# Side-chain changes in a minibinder against a Thermoprotei nucleotidyltransferase

Target sequence: MKLTDVLDKLKAFNWSGYDLYFAVLFGSLAKKGEGNDIDIAVEFKKKMKLEDYTRLWIDLTDYLNTEKVDLTVINERTDCYLIHEVFSNSIILYMEDWWRVHRRAAICEDFLIDARKLDLVENAARALMRKWQS

Starting binder sequence: HFSEEELELFRRRAYATIMKTLAQLYEMGYSPEELLPVARYMIRNRPPEPPPDFTAEALERYLRLALAVRAQ

Predicted complex (target, then binder):
Amino acid sequence: MKLTDVLDKLKAFNWSGYDLYFAVLFGSLAKKGEGNDIDIAVEFKKKMKLEDYTRLWIDLTDYLNTEKVDLTVINERTDCYLIHEVFSNSIILYMEDWWRVHRRAAICEDFLIDARKLDLVENAARALMRKWQS
Amino acid sequence: HFSEEELELFRRRAYATIMKTLAQLYEMGYSPEELLPVARYMIRNRPPEPPPDFTAEALERYLRLALAVRAQ
């Protein structure tokens, strides 16, 4: 499927009825303009119940007339690698709190830079320890 | 764990997208038993390719396959 086939429909969906901080399109459709799945990430304002997720998924698939919807839930415990994937090449579909979205993405970018630095140090230390243990 | 052949066959299955989306809920701590009614509803209109034996155990295997595919 192509981005141009779905993007206007996705932006016209009534996101405000689902108690969300944001909804974004990510993945191949957002990055490349085409893909097999519609990858959507959302964050609920309240602790999500399974029925909240299910209702949103059903309503999206009925609205889009496809079951190829991958609905990803973001919360305060979501790791920064997923946050980075979601926001690096995303298209905003709905947003109540721009600052919340922007700040989280920025914090995760700083964390990932530091983790890559730490990973390099740890790999060097691990290589030294393997030398000693052999 | 899963062979490359198993991973490739899973990617081709008609309901792979649904299993990928449910796998995130599984990682959040929802049990296969809790997810089973949701999974059955989500696949209700899929082609008849899905296995007819759709138990909580079978669902858990599909969720683990979805996670293994994502890790690549």

The target is a polymerase beta nucleotidyltransferase domain-containing protein from Thermoprotei, or possibly one domain of it, and the binder is a 72-residue minibinder. All structures and outcomes here are computed predictions, plausible but not verified by measurement.

The site on the target has three parts. A helix presents L50, Y53, T54, W57, I58, T61 and D62. A polar loop runs from N65 to K68 and leads into a strand from V69 to V73, with D37 nearby on another loop.

Each variant is made from the baseline, meaning the best design so far, and compared with it. Changes always refer to binder residues. The first baseline is the starting binder, which the model cannot place reliably on the target.

## Binder helices 2 and 3 and the following loop

The predicted outcome of E34R + R46G for engagement of the target is a loss. E34R reverses a charge on helix 3, while R46G replaces a long, positive loop residue with flexible glycine. Neither this variant nor the baseline has a dependable pose, so contacts cannot explain the result. Both changes are dropped.

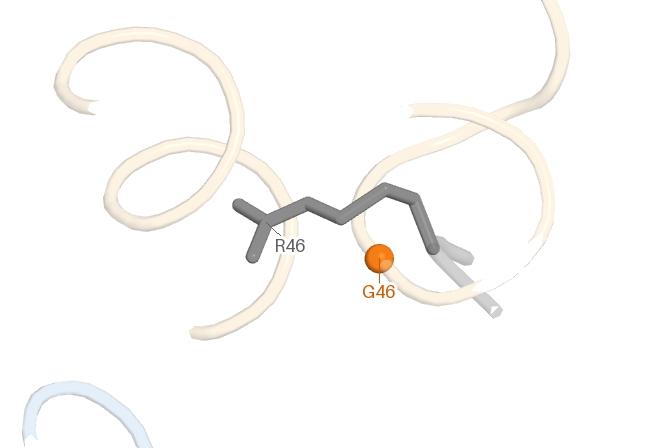
R46G, with the old binder laid onto the new pose, the old side chain gray and the new residue orange; target residues, blue in close-ups, are too distant to be drawn here. Throughout, dashed lines are the polar contacts of just the one model drawn; only those that persist from model to model count as bonds in the text.

Variant 2, T17V + T21F: predicted binding deteriorates versus the baseline. Both changes remove a hydroxyl from helix 2, with valine keeping roughly the size of threonine and phenylalanine adding a large ring. The binder's placement is still uncertain, and the two effects cannot be separated. The starting design remains the baseline.

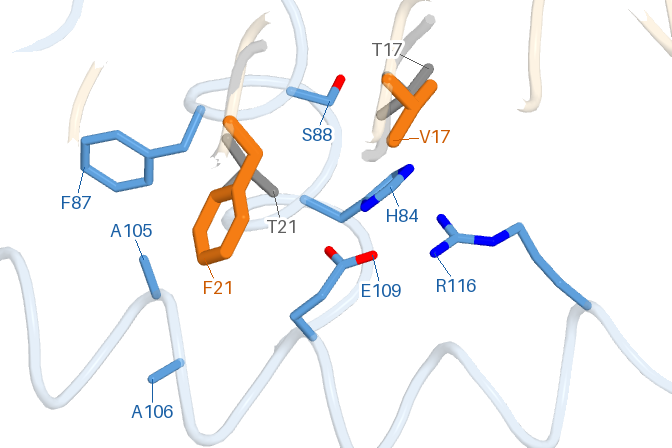
T17V + T21F, with the old binder laid onto the new pose, beside target H84, F87, S88, A105, A106, E109 and R116.

If T21L is made, binding to the target is likely to be poorer. This time a larger, nonpolar side chain enters position 21 by itself. The added bulk or the missing hydroxyl could be responsible, but there is no trustworthy pose to check either idea against. T21 stays.

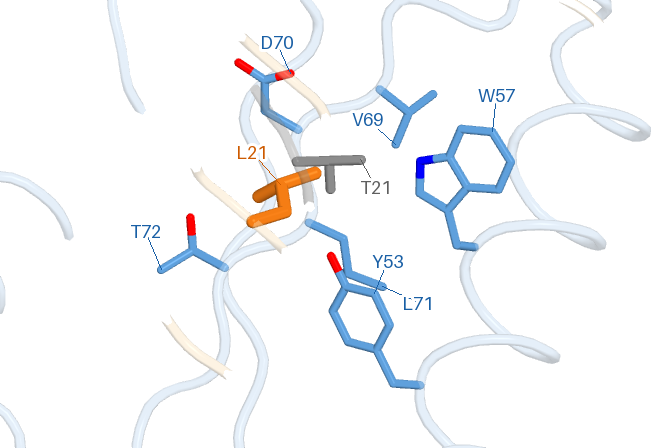
T21L among target Y53, W57, V69, D70, L71 and T72.

For Y41A + P48I, the predicted outcome is a large improvement in engagement of the target. The binder now takes a well-defined position. Its A41, on helix 3, just grazes target T54 and I58, and its I48, in the following loop, rests against target E67.

A tyrosine at 41 may be too large to let the two helices approach each other. Replacing proline at 48 may also free the loop backbone while supplying a larger packing surface. Neither change is tested alone, so the credit belongs to the pair, and both enter the new baseline.

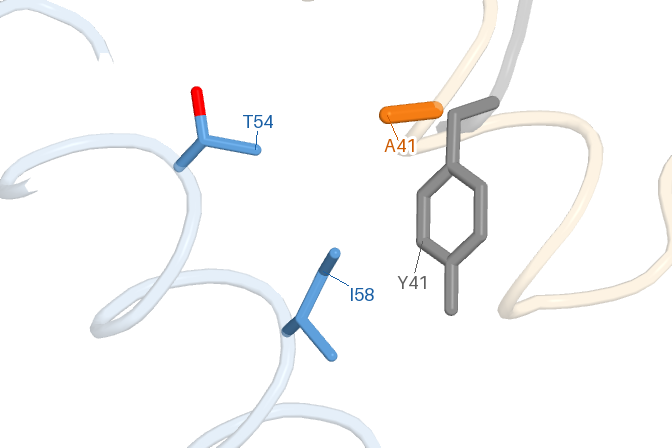
Y41A beside target T54 and I58.

## The target helix around Y53 and W57

Variant 5, N45L: modelled binding weakens relative to the baseline. Binder N45, on helix 3, lies against target I58 and hydrogen-bonds to target D62. Leucine keeps the packing but has no amide to make that bond, and binder R46 also loses its contact with target T66. A polar side chain seems better suited to this spot beside a carboxylate, and N45 is retained.

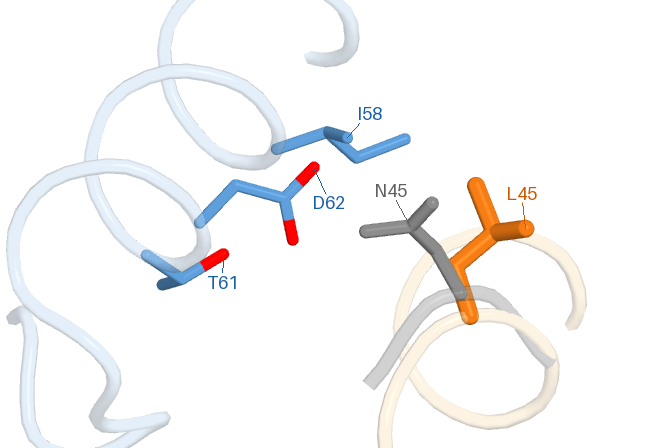
N45L with target I58, T61 and D62.

With T21F + N45H, binding is likely to be far poorer. In the baseline, binder T21 hydrogen-bonds to target Y53, D70 and the backbone of L71, and also packs against D70. Binder N45 meets target I58 and D62. After the changes, the model no longer settles on a pose, and the pair is discarded.

Phenylalanine cannot make threonine's side-chain hydrogen bonds and probably crowds the space between the target's helix and strand. That reading agrees with T21L, although the histidine may contribute too.

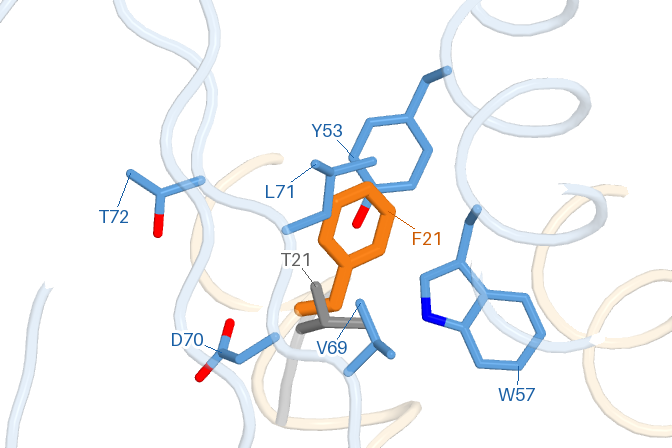
T21F, with the variant laid onto the earlier design's pose, among target Y53, W57 and V69 to T72.

The computed outcome of L25S + R46H for target engagement is a large loss. Binder L25, on helix 2, lies against target Y53. Binder R46 stretches along target W57, T66 and E67, forming a salt bridge with the glutamate. The variant cannot be placed with confidence. Serine offers an aromatic ring little nonpolar surface, and histidine is shorter than arginine and mostly uncharged, so either change could be costly. Neither is kept.

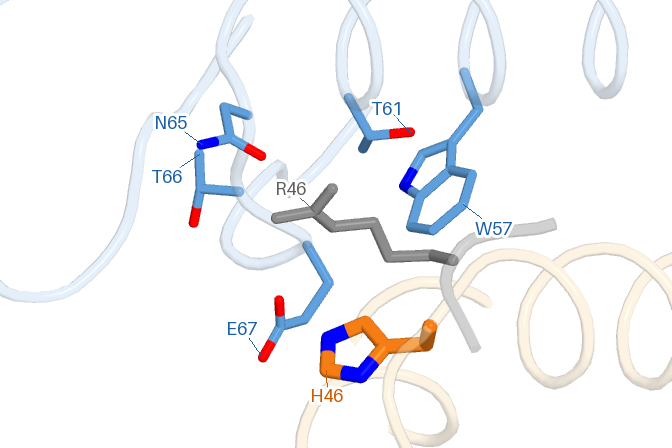
R46H, with the variant laid onto the earlier design's pose, near target W57, T61, N65, T66 and E67.

Variant 8, I18M: predicted binding falls far below the baseline. Binder I18, on helix 2, sits against target W57, whereas methionine finds no lasting partner. The effects spread, as binder L22 leaves target Y53 and binder N45 loses target I58 and D62.

New contacts form from binder T17, R46 and P47 to target D37, T61 and E67, respectively, but do not make up the difference. The branched, less flexible isoleucine may seat the helix against the tryptophan in a way that methionine cannot. I18 stays.

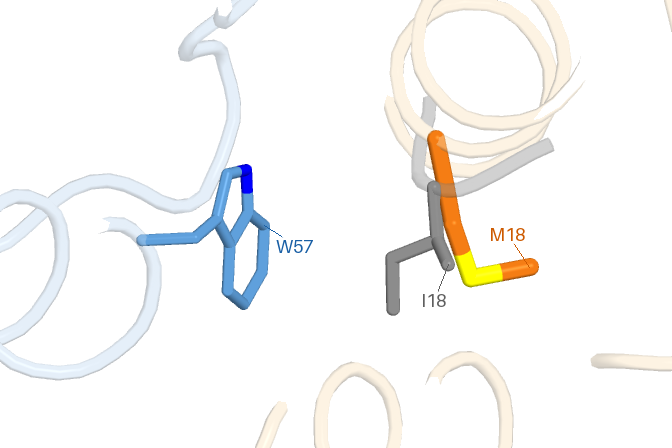
I18M beside target W57.

If M42Y is made, binding is expected to be much poorer. Binder M42 reaches target W57 from helix 3, and with tyrosine in its place the complex has no reliable arrangement. A flexible methionine can bend around the indole ring, while a rigid phenol probably needs more room than is available. The baseline keeps M42.

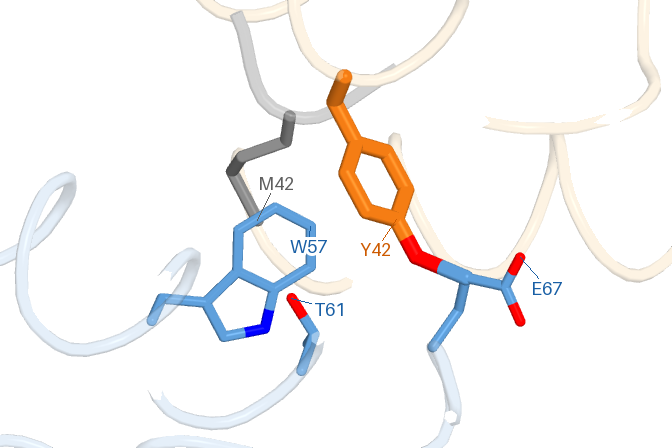
M42Y with target W57, T61 and E67.

## The target strand and neighbouring D37

The predicted outcome of T21S for engagement of the target is an improvement. Serine keeps a hydroxyl and sheds threonine's methyl group. It preserves the hydrogen bonds to target Y53 and the L71 backbone, along with the packing against target D70. The hydrogen bond to D70 goes, and one appears from the binder's backbone to target Y53.

Elsewhere, binder T17 gains packing against target D37 and V69, and binder M42 now touches target Y53. These additions suggest that the smaller residue lets the binder settle closer. T21S joins Y41A + P48I in the baseline.

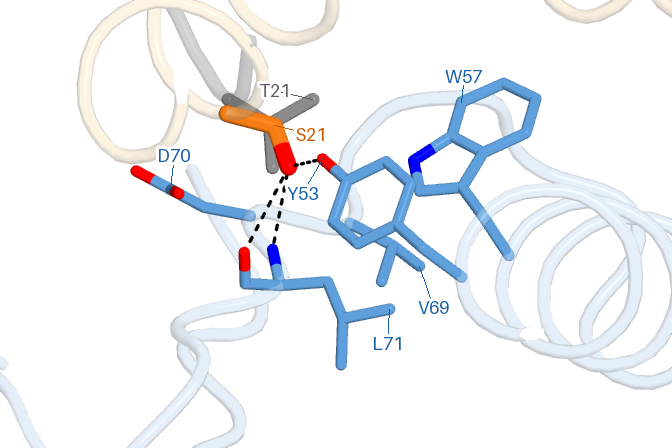
T21S among target Y53, W57, V69, D70 and L71.

Variant 11, R13V: predicted binding holds about steady versus the baseline. Binder R13, in a loop ahead of helix 2, only brushes target K68, and valine makes no persistent contact. The arginine appears to contribute little at this edge of the interface. The change is not carried forward.

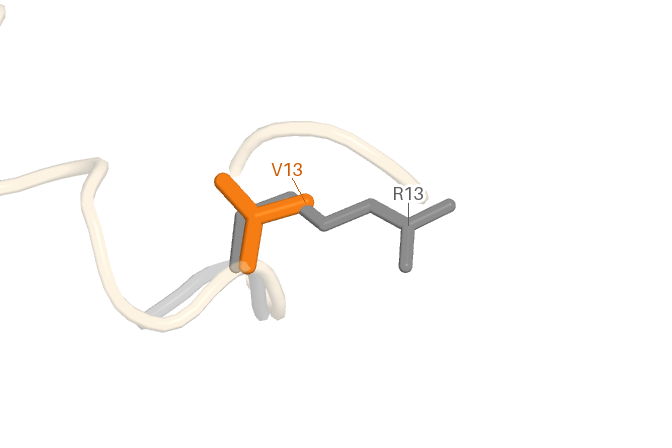
R13V, with no target residue near enough to be drawn.

If A14P + K20R is made, binding is likely to be comparable. In the binder loop, A14 skims target E67, and proline skims both E67 and K68. On helix 2, binder K20 forms a salt bridge with target D37. Arginine keeps that bridge, packs against the same aspartate and extends its charge pairing to target D39 and D70.

Meanwhile, binder R46 loses its salt bridge to target D62. Gains and losses may cancel, or the extra ion pairs may be worth little if they are exposed to water. The baseline is unchanged.

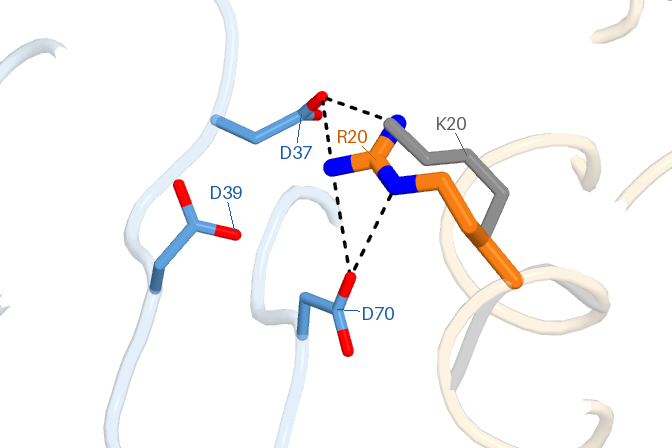
K20R with target D37, D39 and D70.

For R13E + Q24F, the modelled outcome is a large loss of engagement. Binder E13 gains a salt bridge to target K68, and binder A14 comes to rest on target E67. On helix 2, binder Q24 lies against target T72 and hydrogen-bonds to the backbone of target V73. Phenylalanine keeps the T72 contact and reaches target L82, but gives up the hydrogen bond.

Binder L22 also leaves target Y53, and binder R46 loses its hydrogen bonds to target N65 and the T61 backbone. Leaving the strand backbone without a polar partner is a plausible cost, though neither change is isolated. Both are dropped.

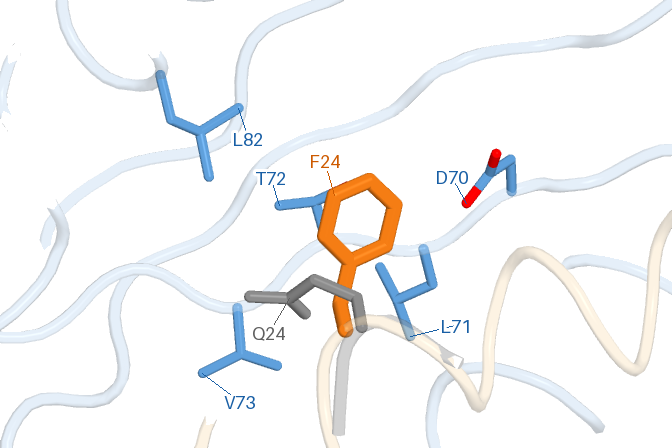
Q24F beside target D70, L71, T72, V73 and L82.

Variant 14, S21R: predicted binding deteriorates sharply versus the baseline. Binder S21 fits among target Y53, D70 and L71, and with arginine there the model finds no convincing pose. A positive charge might seem a good match for the aspartate, but size appears to matter more. Leucine, phenylalanine and arginine at 21 all occur in variants with weaker predicted binding, which fits a tight space suited to a small hydroxyl-bearing residue. S21 stays.

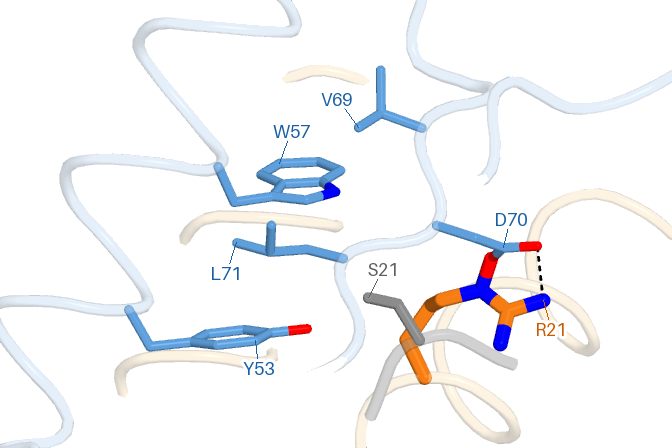
S21R among target Y53, W57, V69, D70 and L71.

## The target's N65 to K68 loop and the acidic rim

If M28Y + R46V is made, binding to the target is likely to be poorer. Binder M28, on helix 2, contacts target V73. Tyrosine keeps that contact, adds packing against target N75, and hydrogen-bonds to target T78 and the V73 backbone, while its own backbone bonds to target R77.

Binder R46 lies along target W57, N65, T66 and E67, pairs with the charge of D62, and hydrogen-bonds to N65 and the T61 backbone. Valine retains only the E67 contact. Binder T17 also loses packing against target D37 and D70, and binder I48 leaves target E67, although binder A14, Q24 and N45 gain contacts. The shortened side chain at 46 may outweigh the tyrosine's additions, but the pair cannot establish that. Neither change is kept.

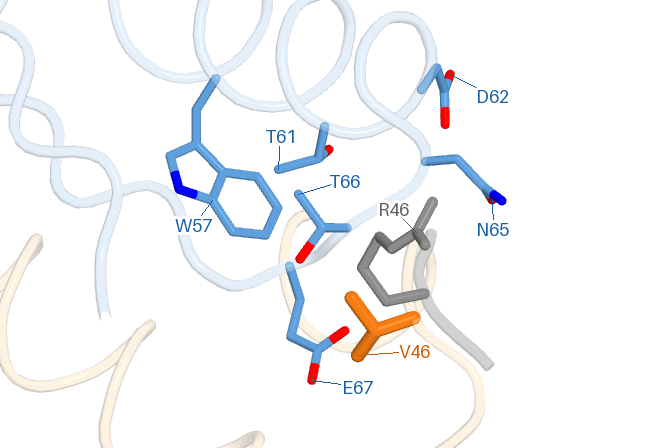
R46V with target W57, T61, D62, N65, T66 and E67.

The predicted outcome of R46L for engagement of the target is a large loss. Like valine, leucine touches only target E67, and the same packing by binder T17 and I48 disappears. Binder K20 picks up a salt bridge to target D70 and binder N45 a hydrogen bond to target T61, without compensating. This single change isolates position 46 and suggests that a nonpolar side chain is a poor match for this polar, acidic patch. R46 stays.

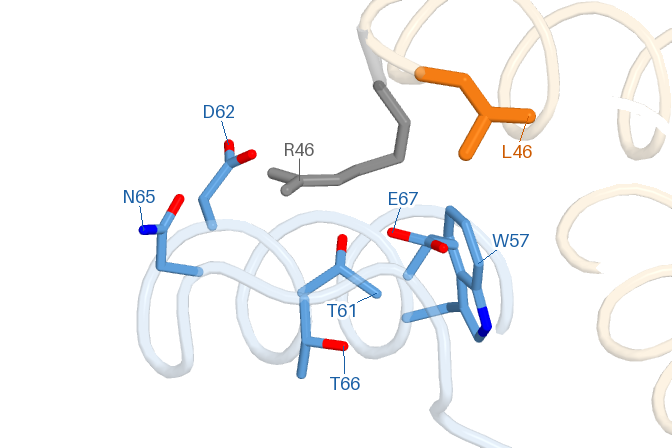
R46L with target W57, T61, D62, N65, T66 and E67.

Variant 17, K20F: computed binding declines from the baseline. The salt bridge from binder K20 to target D37 is lost, and phenylalanine makes only glancing contact with target D70. Binder S21 also stops packing against that residue. Since the K20R-containing variant holds level, the likely preference is for a positive charge facing these aspartates. K20 is retained.

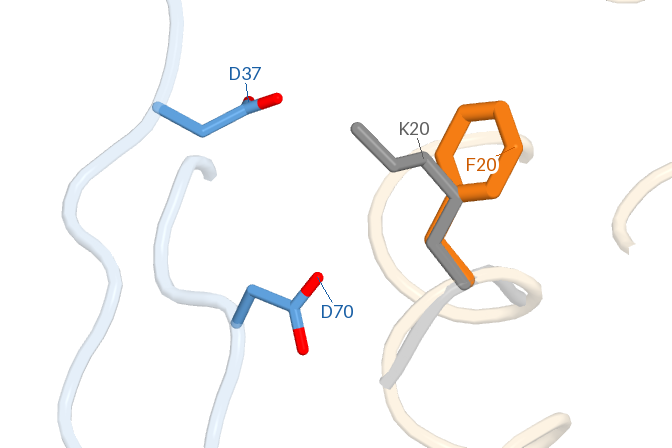
K20F beside target D37 and D70.

With R46K, binding is expected to be comparable. Lysine keeps the packing against target W57 and E67 and the salt bridge to target D62, and it both touches and hydrogen-bonds to target T61. It gives up target N65 and T66. A long aliphatic stem with a positive tip therefore seems sufficient, and glycine, histidine, valine and leucine all lack that combination.

Binder N45 also loses its hydrogen bond to target D62 here, so that bond alone may not explain the N45L result. The baseline keeps arginine.

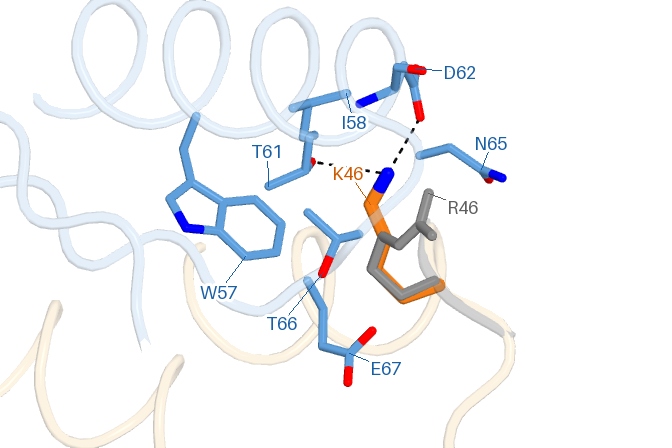
R46K with target W57, I58, T61, D62, N65, T66 and E67.

## The whole interface

The best design overall carries T21S + Y41A + P48I. Its interface is modelled with confidence, and its predicted binding is far better than that of the start.

Final binder sequence: HFSEEELELFRRRAYATIMKSLAQLYEMGYSPEELLPVARAMIRNRPIEPPPDFTAEALERYLRLALAVRAQ

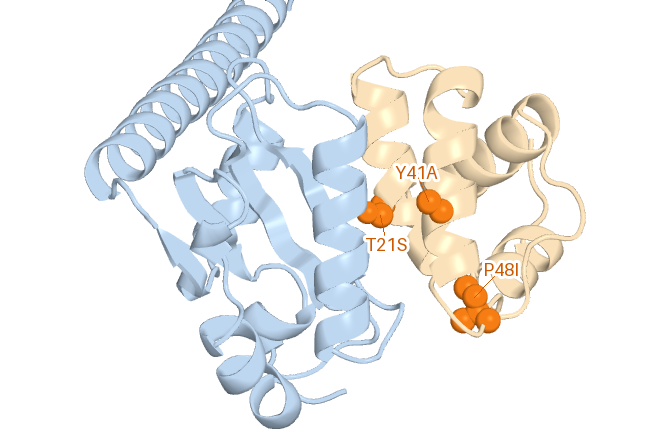
The whole final complex, with the target pale blue, the binder pale orange and the side chains that differ from the start as orange spheres.

The predictions favor a closely fitted nonpolar core over target L50, Y53 and W57, supplied by binder I18, L22, L25, Y30, L35, V38 and M42. Shape appears to matter at target W57, where isoleucine is preferred to methionine at binder position 18, and methionine to tyrosine at 42. A small A41 facing the target helix and I48 against target E67 are favored as a pair.

Along the target strand, the predictions favor a small hydroxyl-bearing residue at binder position 21, with serine ahead of threonine. Binder T17 and Q24 add hydrogen bonds on either side, though neither is changed alone. At the acidic rim, the preferred binder residues are a positive one at 20, asparagine over leucine at 45, and arginine or lysine at 46. Binder positions 13 and 14 appear to carry little of the interface.

The changes to avoid, on these predictions, are bulk at binder position 21, the tested substitutions beside target W57, and nonpolar replacements for side chains that face the target's carboxylates. Extra contacts at the edges do not reliably improve predicted binding when existing ones are lost.